# A nanobody against a cysteine methyltransferase

A tryptophan in a loop, flanked by a cysteine and a proline, is the landmark of this site on a cysteine methyltransferase from a Candidatus Fermentithermobacillaceae bacterium. The binder is a nanobody, a single antibody domain. Every structure and binding outcome here is computed, and nothing has been measured.

Target sequence, possibly one domain of the protein: MFADIFEIVKQVPPGMVTTYGRIAQMAGYYGASRMVGRAMSEAPPGLPCHRVVNAQGRIAPCWPEQRALLEAEGVSFKANGCVDLAKHLW

Starting nanobody: QVQLQESGGGLVQAGGSLRLSCVASGRTSSLIYMVWFRQAPGKERKFVAAILGETTYYAESVKGRFTISRDNAKNTVHLQMNSLKPEDTAVYYCHSRDLRSRENYWGKGTQVTVSS

Here is the predicted structure of the unmutated complex.
Amino acid sequence: MFADIFEIVKQVPPGMVTTYGRIAQMAGYYGASRMVGRAMSEAPPGLPCHRVVNAQGRIAPCWPEQRALLEAEGVSFKANGCVDLAKHLW
Amino acid sequence: QVQLQESGGGLVQAGGSLRLSCVASGRTSSLIYMVWFRQAPGKERKFVAAILGETTYYAESVKGRFTISRDNAKNTVHLQMNSLKPEDTAVYYCHSRDLRSRENYWGKGTQVTVSS
């Protein structure tokens, strides 16, 4: 179902993030970033879902610990609240 | 359809220890992260610690003093709090997010009061 998406997400190292669009591209689902978003809602236990952000580096709405998890891994944020993708994009 | 229930709070002298527990019930298989937050009077809830699988995360203010652990057989998460300080005084909340439904579940909180 979404196993190839999950395998890509598993490989994102601590301290880095990736985007829904990049996962879609790596999995061969060009233009299907929404499908990746849906796949993340079915993530198996232990998957580092907090390391996936949107194209601008925006974290998920209403996920109160996501930023804290990323910061604990050394991820920095810009003043607008987005991840600094120049430093952390995988 | 998830309920979180905290226990283990109380009054303790500075330098003392407490062990908080959070028991999850209901449809718990879709809960990936188990998280502790705390809220001091008049302040926002702040992240304390989280566990994902075997990986643990801590706020800088509690590193080295607090330990989060999980007992998957009992759907229970613990927060061992050592070397407690008056600034640790807060209501401690257990939290988890069901990524499938995007629901945020919160316990009712347990009060921790650290006196000097």
């Amino acid at each position: 179902m979404f196993a190839d998406i999950f395998e890509i997400v598993k490989q994102v190292p601590p301290g880095m993030v990736t985007t829904y669009g990049r996962i879609a591209q790596m999995a061969g689902y060009y233009g299907a970033s929404r499908m990746v978003g849906r796949a993340m809602s079915e993530a198996p236990p232990g998957l580092p879902c907090h390391r996936v952000v949107n194209a601008q580096g925006r974290i998920a709405p209403c996920w109160p610990e996501q930023r804290a998890l990323l910061e604990a891994e050394g991820v920095s944020f810009k003043a607008n609240g987005c991840v600094d993708l120049a430093k952390h994009l995988w | 359809q998830v309920q979180l229930q905290e226990s283990g709070g109380g009054l303790v002298q500075a330098g003392g220890s407490l062990r908080l527990s959070c028991v999850a019930s209901g449809r718990t298989s879709s809960l990936i992260y188990m998280v502790w937050f705390r809220q001091a009077p008049g302040k926002e809830r702040k992240f304390v610690a989280a566990i994902l699988g075997e990986t643990t995360y801590y706020a800088e203010s509690v590193k080295g003093r607090f330990t989060i652990s999980r007992d998957n057989a009992k759907n229970t998460v613990h927060l061992q709090m050592n070397s407690l300080k008056p600034e640790d005084t807060a209501v401690y909340y257990c939290h988890s997010r069901d990524l499938r439904s995007r629901e945020n579940y919160w316990g009712k909180g347990t009060q921790v009061t650290v006196s000097s």

Numbering runs sequentially along each chain, without an antibody numbering scheme. In the starting model, the nanobody's CDR3 loop lies against that tryptophan, Trp63. Framework residues Phe37, Phe47 and Trp106 cover the target's Pro64 and the helix that follows, while CDR1 and CDR2 reach both that helix and the target loop from Ala43 to Arg51.

Mutations are always in the nanobody. Each mutant is built on and compared with the baseline, the best design so far.

## 1. p.Arg100Ile

Arg100, in CDR3, only grazes the target's Ser41. For the p.Arg100Ile variant, the predicted strength of binding shrinks sharply, and the starting design remains the baseline.

No reliable docking arrangement emerges. So faint a contact cannot explain the loss, though a β-branched, hydrophobic residue may disturb the loop's shape.

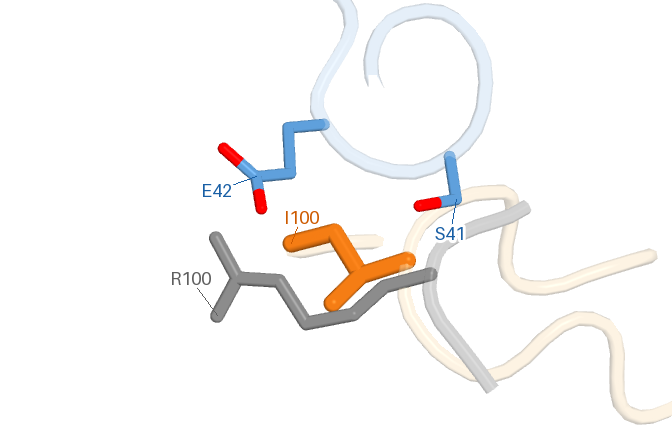
The p.Arg100Ile site near target Ser41 and Glu42, with the old side chain gray, the new one orange and target residues blue. Only one of the repeated predictions is pictured each time, with dashes for its possible hydrogen bonds; the text follows the consensus of the predictions, so the two can differ.

## 2. p.Leu99Phe

Leu99, also in CDR3, rests against the target's Cys49 and Trp63. Owing to p.Leu99Phe, the modelled complex strengthens, and this mutant becomes the baseline.

Phe99 keeps only the Trp63 contact, so the gain may reflect how well an aromatic ring fits against the indole. CDR1 also settles differently in this baseline, with Ile32 against target Pro45 and Tyr33 toward target Trp63 and Glu65.

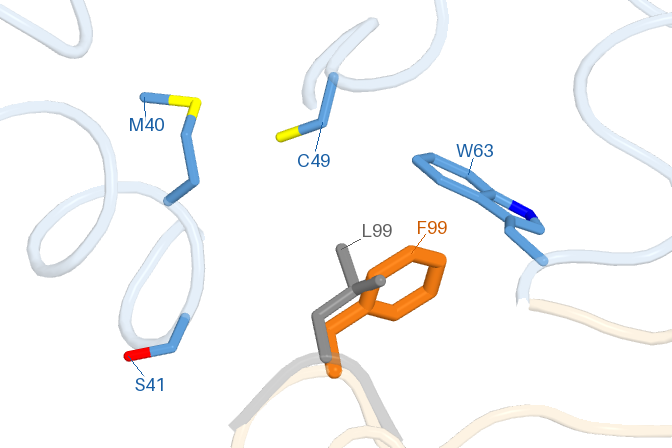
Close-up of p.Leu99Phe with target Met40, Ser41, Cys49 and Trp63.

## 3. p.Phe99Tyr

This mutation adds a hydroxyl to the ring lying against the target's Trp63. From what the model says, p.Phe99Tyr likely diminishes binding greatly, so Phe99 stays.

Tyr99 touches more of the target, reaching Met40, Ser41 and Cys49 as well as Trp63, but forms no hydrogen bond with it. Burying a hydroxyl without a partner plausibly costs more than the extra contact returns.

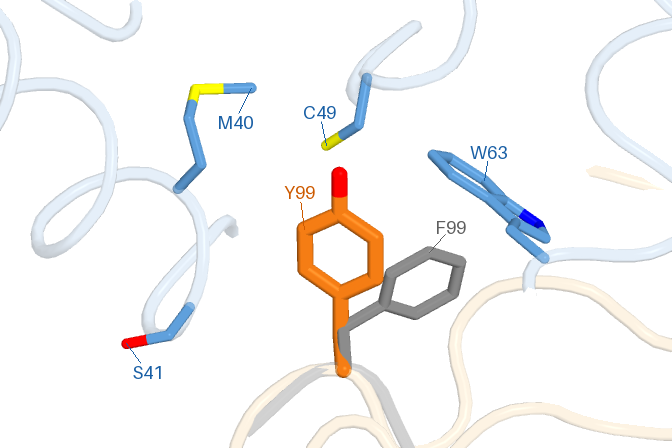
Close-up of p.Phe99Tyr with target Met40, Ser41, Cys49 and Trp63.

## 4. p.Leu52Gln

Leu52, in CDR2, sits against the target's Gly46. For p.Leu52Gln, the predicted call is worse, and the leucine is retained.

Gln52 keeps that contact and hydrogen-bonds to the backbone of target Pro45 and Leu47. Such bonds replace ones to water, and may not repay the cost of fixing a flexible side chain.

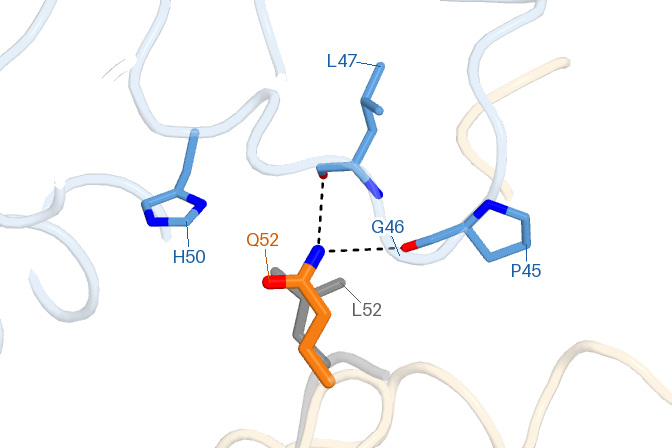
Close-up of p.Leu52Gln with target Pro45, Gly46, Leu47 and His50.

## 5. p.Ile32Pro

Ile32, in CDR1, leans on the target's Pro45. For the p.Ile32Pro variant, the expected strength of binding falls steeply, and the baseline stands.

Pro32 still meets Pro45, but the nanobody's Leu52 leaves target Gly46. Proline restricts the backbone and lacks an amide hydrogen, so it may distort CDR1 and shift its neighbours.

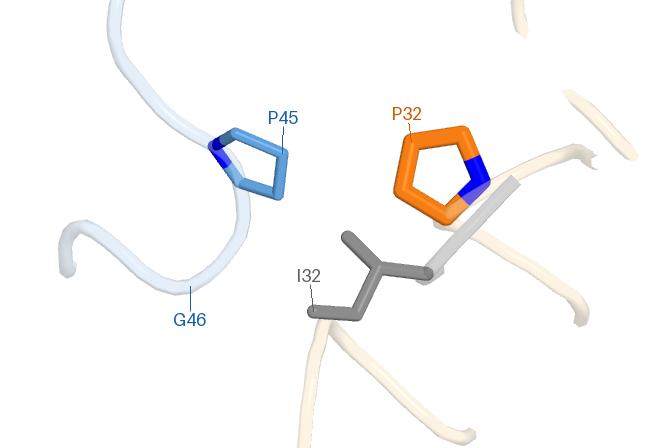
Close-up of p.Ile32Pro with target Pro45 and Gly46.

## 6. p.Tyr57Trp

Tyr57, in CDR2, lies along the target helix at Leu69, Ala72 and Glu73, hydrogen-bonding to the last. Owing to p.Tyr57Trp, the predicted complex weakens greatly, and Tyr57 stays.

The mutant cannot be placed on the target with confidence. Tryptophan is aromatic too, but it is broader and probably cannot offer a donor where the tyrosine hydroxyl meets Glu73.

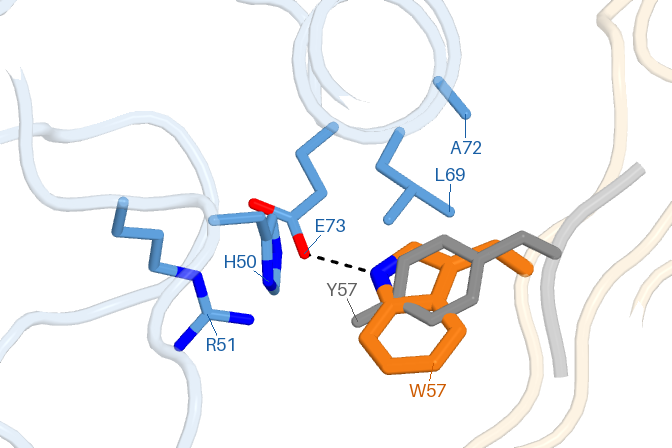
Close-up of p.Tyr57Trp with target His50, Arg51, Leu69, Ala72 and Glu73.

## 7. p.Ala50Val

Ala50, in CDR2, just brushes the target's Leu69. From what the model says, p.Ala50Val likely diminishes binding severely, so it is dropped.

The model finds no dependable binding mode. A light contact need not mean spare room: valine's extra methyl groups may crowd Leu69 or the nanobody's own side chains.

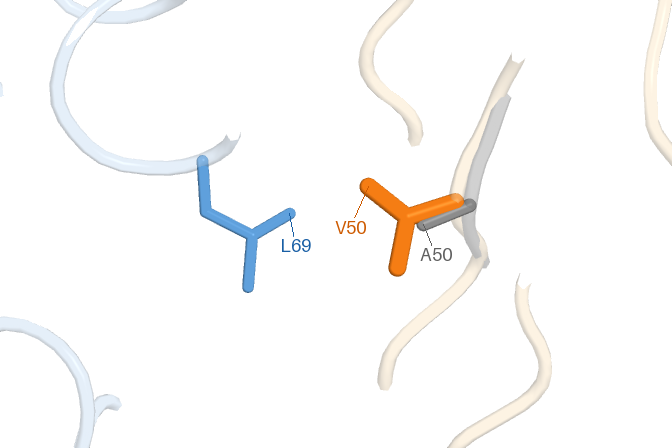
The p.Ala50Val mutant laid onto the baseline's pose, beside target Leu69.

## 8. p.Phe99Trp

Phe99, which lies on the target's Trp63, is exchanged for a larger aromatic residue. The predicted call on p.Phe99Trp is worse, and the baseline is unchanged.

Trp99 touches target Cys49 and Trp63. Like tyrosine, it adds bulk and a polar group without gaining a hydrogen bond to the target, suggesting that this spot prefers a wholly nonpolar side chain of moderate size.

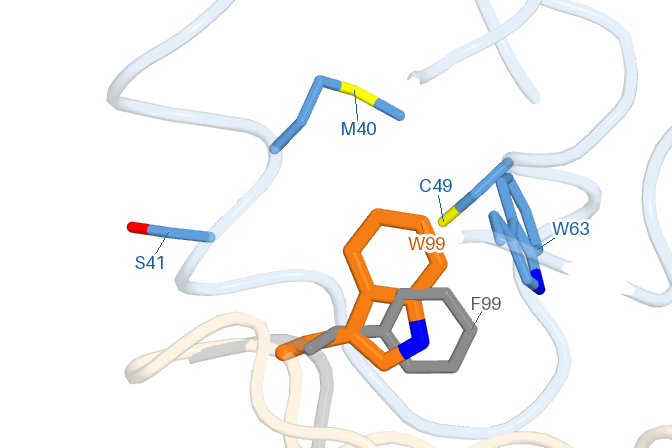
Close-up of p.Phe99Trp with target Met40, Ser41, Cys49 and Trp63.

## 9. p.Val35Ala

Val35, at the end of CDR1, presses against the target's Glu65. For the p.Val35Ala variant, the computed strength of binding shrinks drastically, and Val35 stays.

The mutant's position on the target is uncertain. Removing two methyl groups probably leaves a gap beside Glu65, which the nanobody's Phe37, Phe47 and His95 also contact in the starting model.

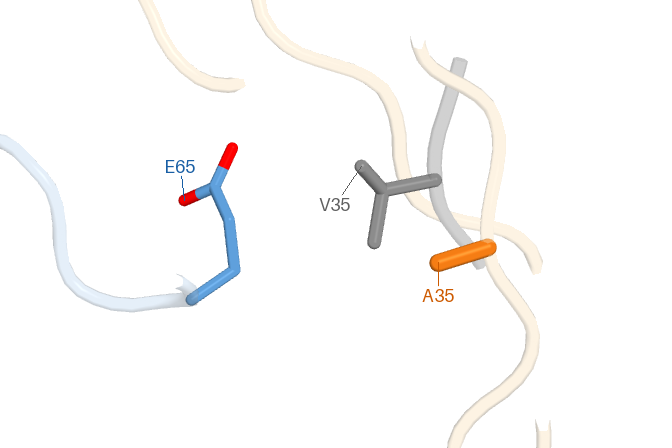
Close-up of p.Val35Ala with target Glu65.

## 10. p.Tyr33Gln

Tyr33, in CDR1, hydrogen-bonds to the target's Trp63 and Glu65 and rests against the latter. Owing to p.Tyr33Gln, the modelled complex weakens, so the tyrosine is kept.

Gln33 preserves the hydrogen bond to Glu65 but loses the packing and the bond to Trp63. An amide seems to replace only part of what a rigid ring with a polar tip provides.

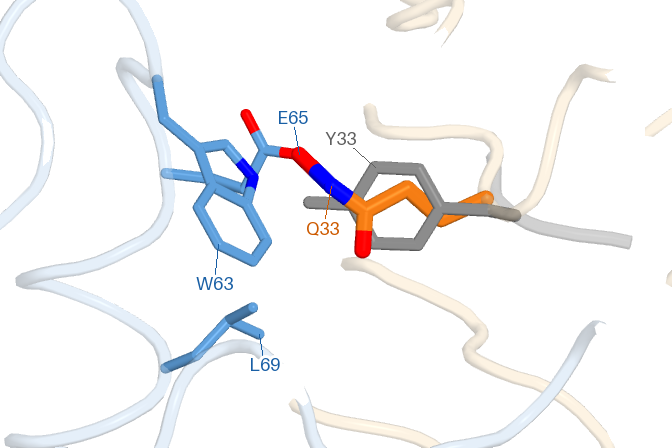
Close-up of p.Tyr33Gln with target Trp63, Glu65 and Leu69.

## 11. p.Val35Pro

Val35, the contact with target Glu65, is replaced by a residue of similar size. From what the model says, p.Val35Pro likely diminishes binding greatly, and the baseline holds.

No trustworthy complex is predicted. This position normally lies in a β-strand, whose hydrogen bonding proline would interrupt. Neither alanine nor proline appears to reproduce valine's branched shape and support for the strand.

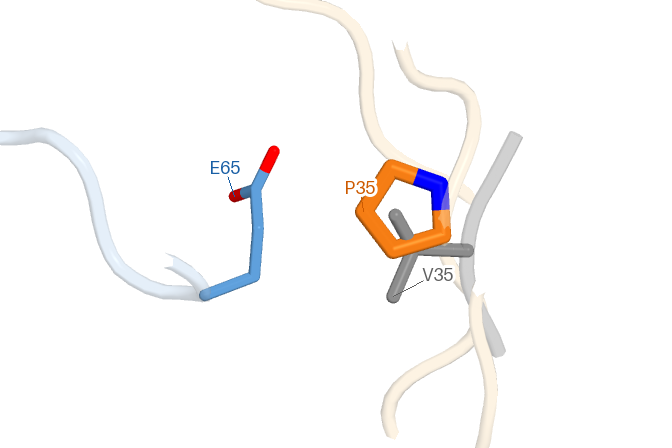
Close-up of p.Val35Pro with target Glu65.

## 12. p.Arg97Tyr

Arg97, in CDR3, lies against the target's Trp63 and hydrogen-bonds to the backbone of its Cys62. For p.Arg97Tyr, the predicted call is much worse, and Arg97 remains.

Tyr97 still touches Trp63, but the bond to Cys62 disappears. Arginine probably suits this place because it can both lie along an indole and reach a backbone carbonyl.

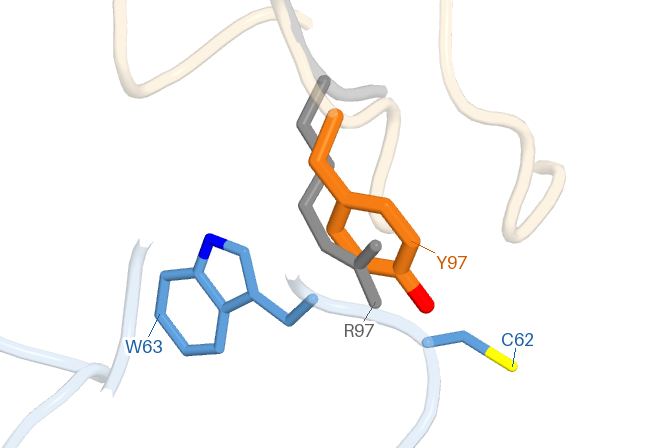
Close-up of p.Arg97Tyr with target Cys62 and Trp63.

## 13. p.Tyr57Ser

Tyr57 covers the target's Leu69 and Ala72 and bonds to Glu73; serine offers a hydroxyl without the ring. For the p.Tyr57Ser variant, the predicted strength of binding drops sharply, leaving the baseline in place.

The model cannot settle on a convincing orientation. Serine is probably too short to cover the helix or reach Glu73. Together with the tryptophan mutant, this suggests that the position needs both ring and hydroxyl.

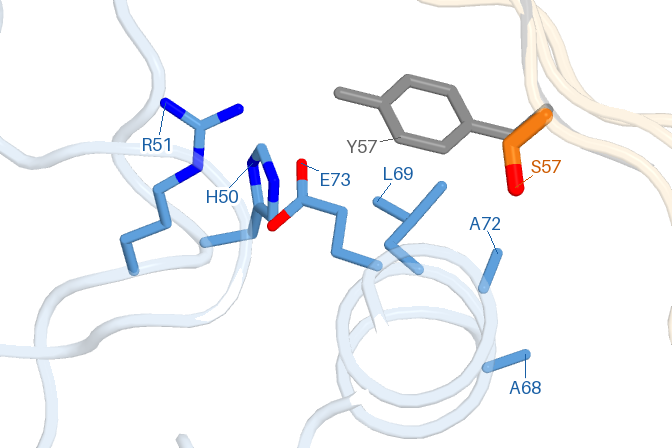
The p.Tyr57Ser mutant laid onto the baseline's pose, with target residues including Leu69, Ala72 and Glu73.

## 14. p.Leu52Thr and p.Phe99Leu

Leu52 touches the target's Gly46, and Phe99 its Trp63. With p.Leu52Thr and p.Phe99Leu together, the predicted complex holds about as well as before, and neither is adopted.

Thr52 rests on Gly46 and hydrogen-bonds to its backbone, Leu99 touches target Ser41 and Trp63, and Tyr33 gains a bond to the backbone of target Leu47. Since leucine at 99 earlier trailed phenylalanine, threonine may be compensating, but it is not tested alone.

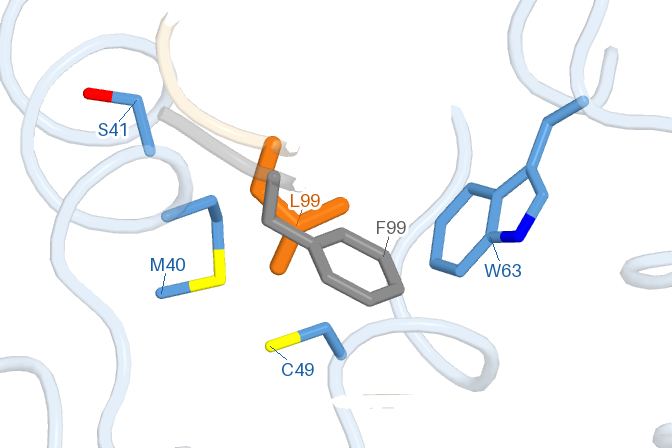
Close-up of p.Phe99Leu with target Met40, Ser41, Cys49 and Trp63.

## 15. p.Tyr33Ala and p.Phe99Ile

Both original rings contact the target's Trp63, and Tyr33 also engages its Glu65. From what the model says, combining p.Tyr33Ala with p.Phe99Ile likely diminishes binding, so both rings stay.

Ala33 scarcely reaches Glu65, and Ile99 leaves Trp63 for target Met40, Ser41 and Ala43. The nanobody's Ile32 now meets Trp63, apparently without making up the difference. The loss cannot be assigned to either mutation alone.

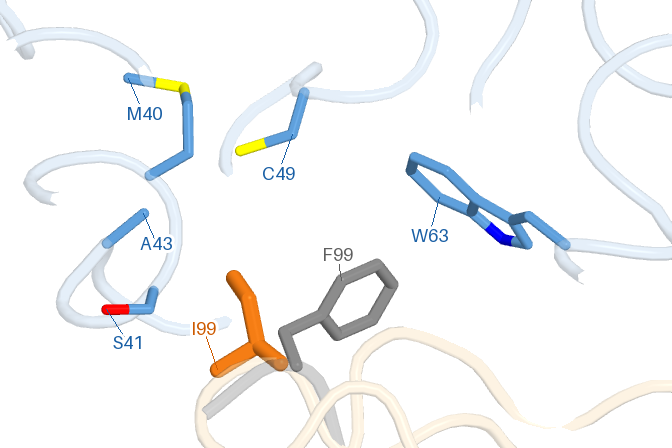
Close-up of p.Phe99Ile with target Met40, Ser41, Ala43, Cys49 and Trp63.

## 16. p.Ile32Glu

Ile32, against the target's Pro45, is exchanged for a charged residue. The predicted call on p.Ile32Glu is better, and it joins Phe99 in the baseline.

Glu32 still rests on Pro45, while the nanobody's Leu52 moves from target Gly46 to Leu69. No new hydrogen bond or salt bridge explains the gain. Perhaps the position suits a flexible side chain that touches proline with its stem and leaves its charge in water.

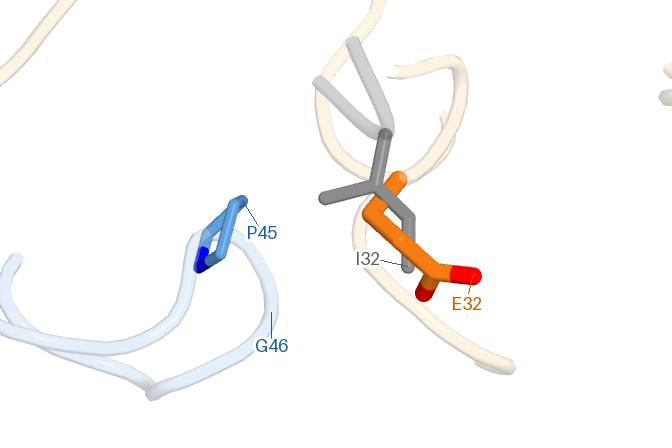
Close-up of p.Ile32Glu with target Pro45 and Gly46.

## 17. p.Leu52Arg

Leu52 now lies against the target's Leu69. For the p.Leu52Arg variant, the expected strength of binding shrinks, and the baseline keeps its leucine.

Arg52 touches target Gly46 and hydrogen-bonds to the backbone of Leu47, while the nanobody's Glu32 bonds to the Gly46 backbone. Tyr33 abandons target Trp63 and Glu65, instead bonding to His50 and resting on Leu69. In this setting, the new contacts seem not to repay those given up.

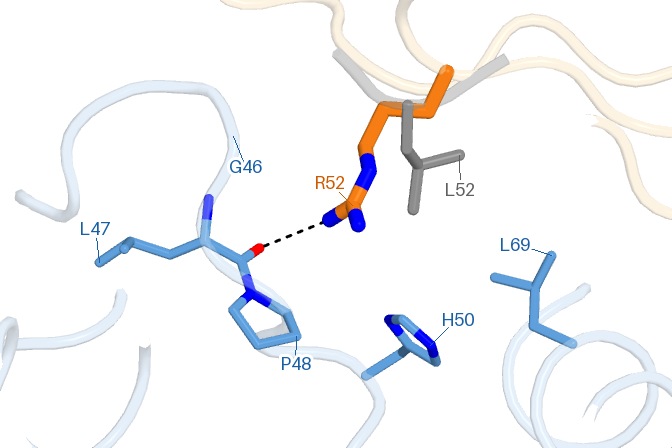
Close-up of p.Leu52Arg with target Gly46, Leu47, Pro48, His50 and Leu69.

## 18. p.Glu32Arg and p.Leu52Arg

In the baseline, Glu32 touches the target's Pro45 and Leu52 its Leu69. Owing to p.Glu32Arg and p.Leu52Arg together, the predicted complex strengthens, and both are carried forward.

Arg32 hydrogen-bonds to the backbone of target Ala43 and lies along Pro44 and Pro45. Arg52 bonds to the Gly46 backbone and packs against Gly46, Pro48 and His50, despite the like charge of target Arg51 nearby. Tyr33 again gives up its bonds to Trp63 and Glu65, now bonding to the target's His50 side chain and the backbone of Cys49 and His50.

This mutant differs from the previous one only at position 32, so arginine there outperforms glutamate when Arg52 is present, probably because the pair can donate hydrogen bonds along the loop's carbonyls. Whether Arg32 would help without Arg52 is untested.

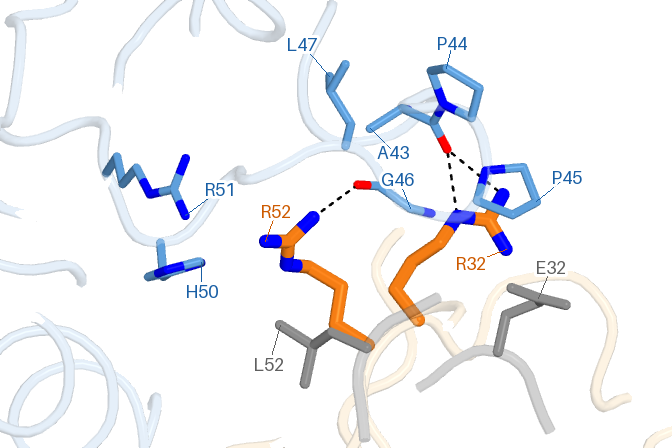
Close-up of p.Glu32Arg and p.Leu52Arg with target Ala43 through Leu47, His50 and Arg51.

## The final design

The best design overall carries p.Ile32Arg, p.Leu52Arg and p.Leu99Phe. It is predicted to bind far better than the starting nanobody, and its interface is modelled with confidence.

Final sequence: QVQLQESGGGLVQAGGSLRLSCVASGRTSSLRYMVWFRQAPGKERKFVAAIRGETTYYAESVKGRFTISRDNAKNTVHLQMNSLKPEDTAVYYCHSRDFRSRENYWGKGTQVTVSS

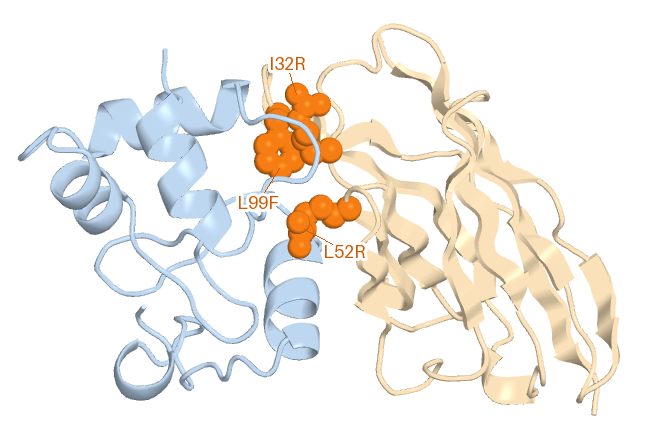
The whole final complex, with the target pale blue, the nanobody pale orange and the side chains that differ from the start as orange spheres.

## What this target wants from a binder

Around the target's Trp63, the predictions favor a nonpolar ring at binder position 99, with phenylalanine preferred to the larger, more polar tyrosine and tryptophan. They also favor Arg97, which reaches the Cys62 backbone, and Tyr33, which combines packing with hydrogen bonding.

Along the target helix, they favor keeping the existing fit: Val35 against Glu65, a small Ala50 beside Leu69, and Tyr57 bonded to Glu73. The binder's Phe37, Phe47, His95, Asn104 and Trp106 complete the interface around target Pro64 and Glu65, though none is varied here.

At the target loop from Ala43 to His50, they favor long hydrogen-bond donors at binder positions 32 and 52, with arginine at 52 paying off only alongside Arg32 among the combinations tried.

The predictions argue against proline at 32 or 35, shrinking the side chains at 33, 35 or 57, enlarging those at 50 or 57, and replacing Arg100 with isoleucine. They also show that extra contacts alone do not make a better design.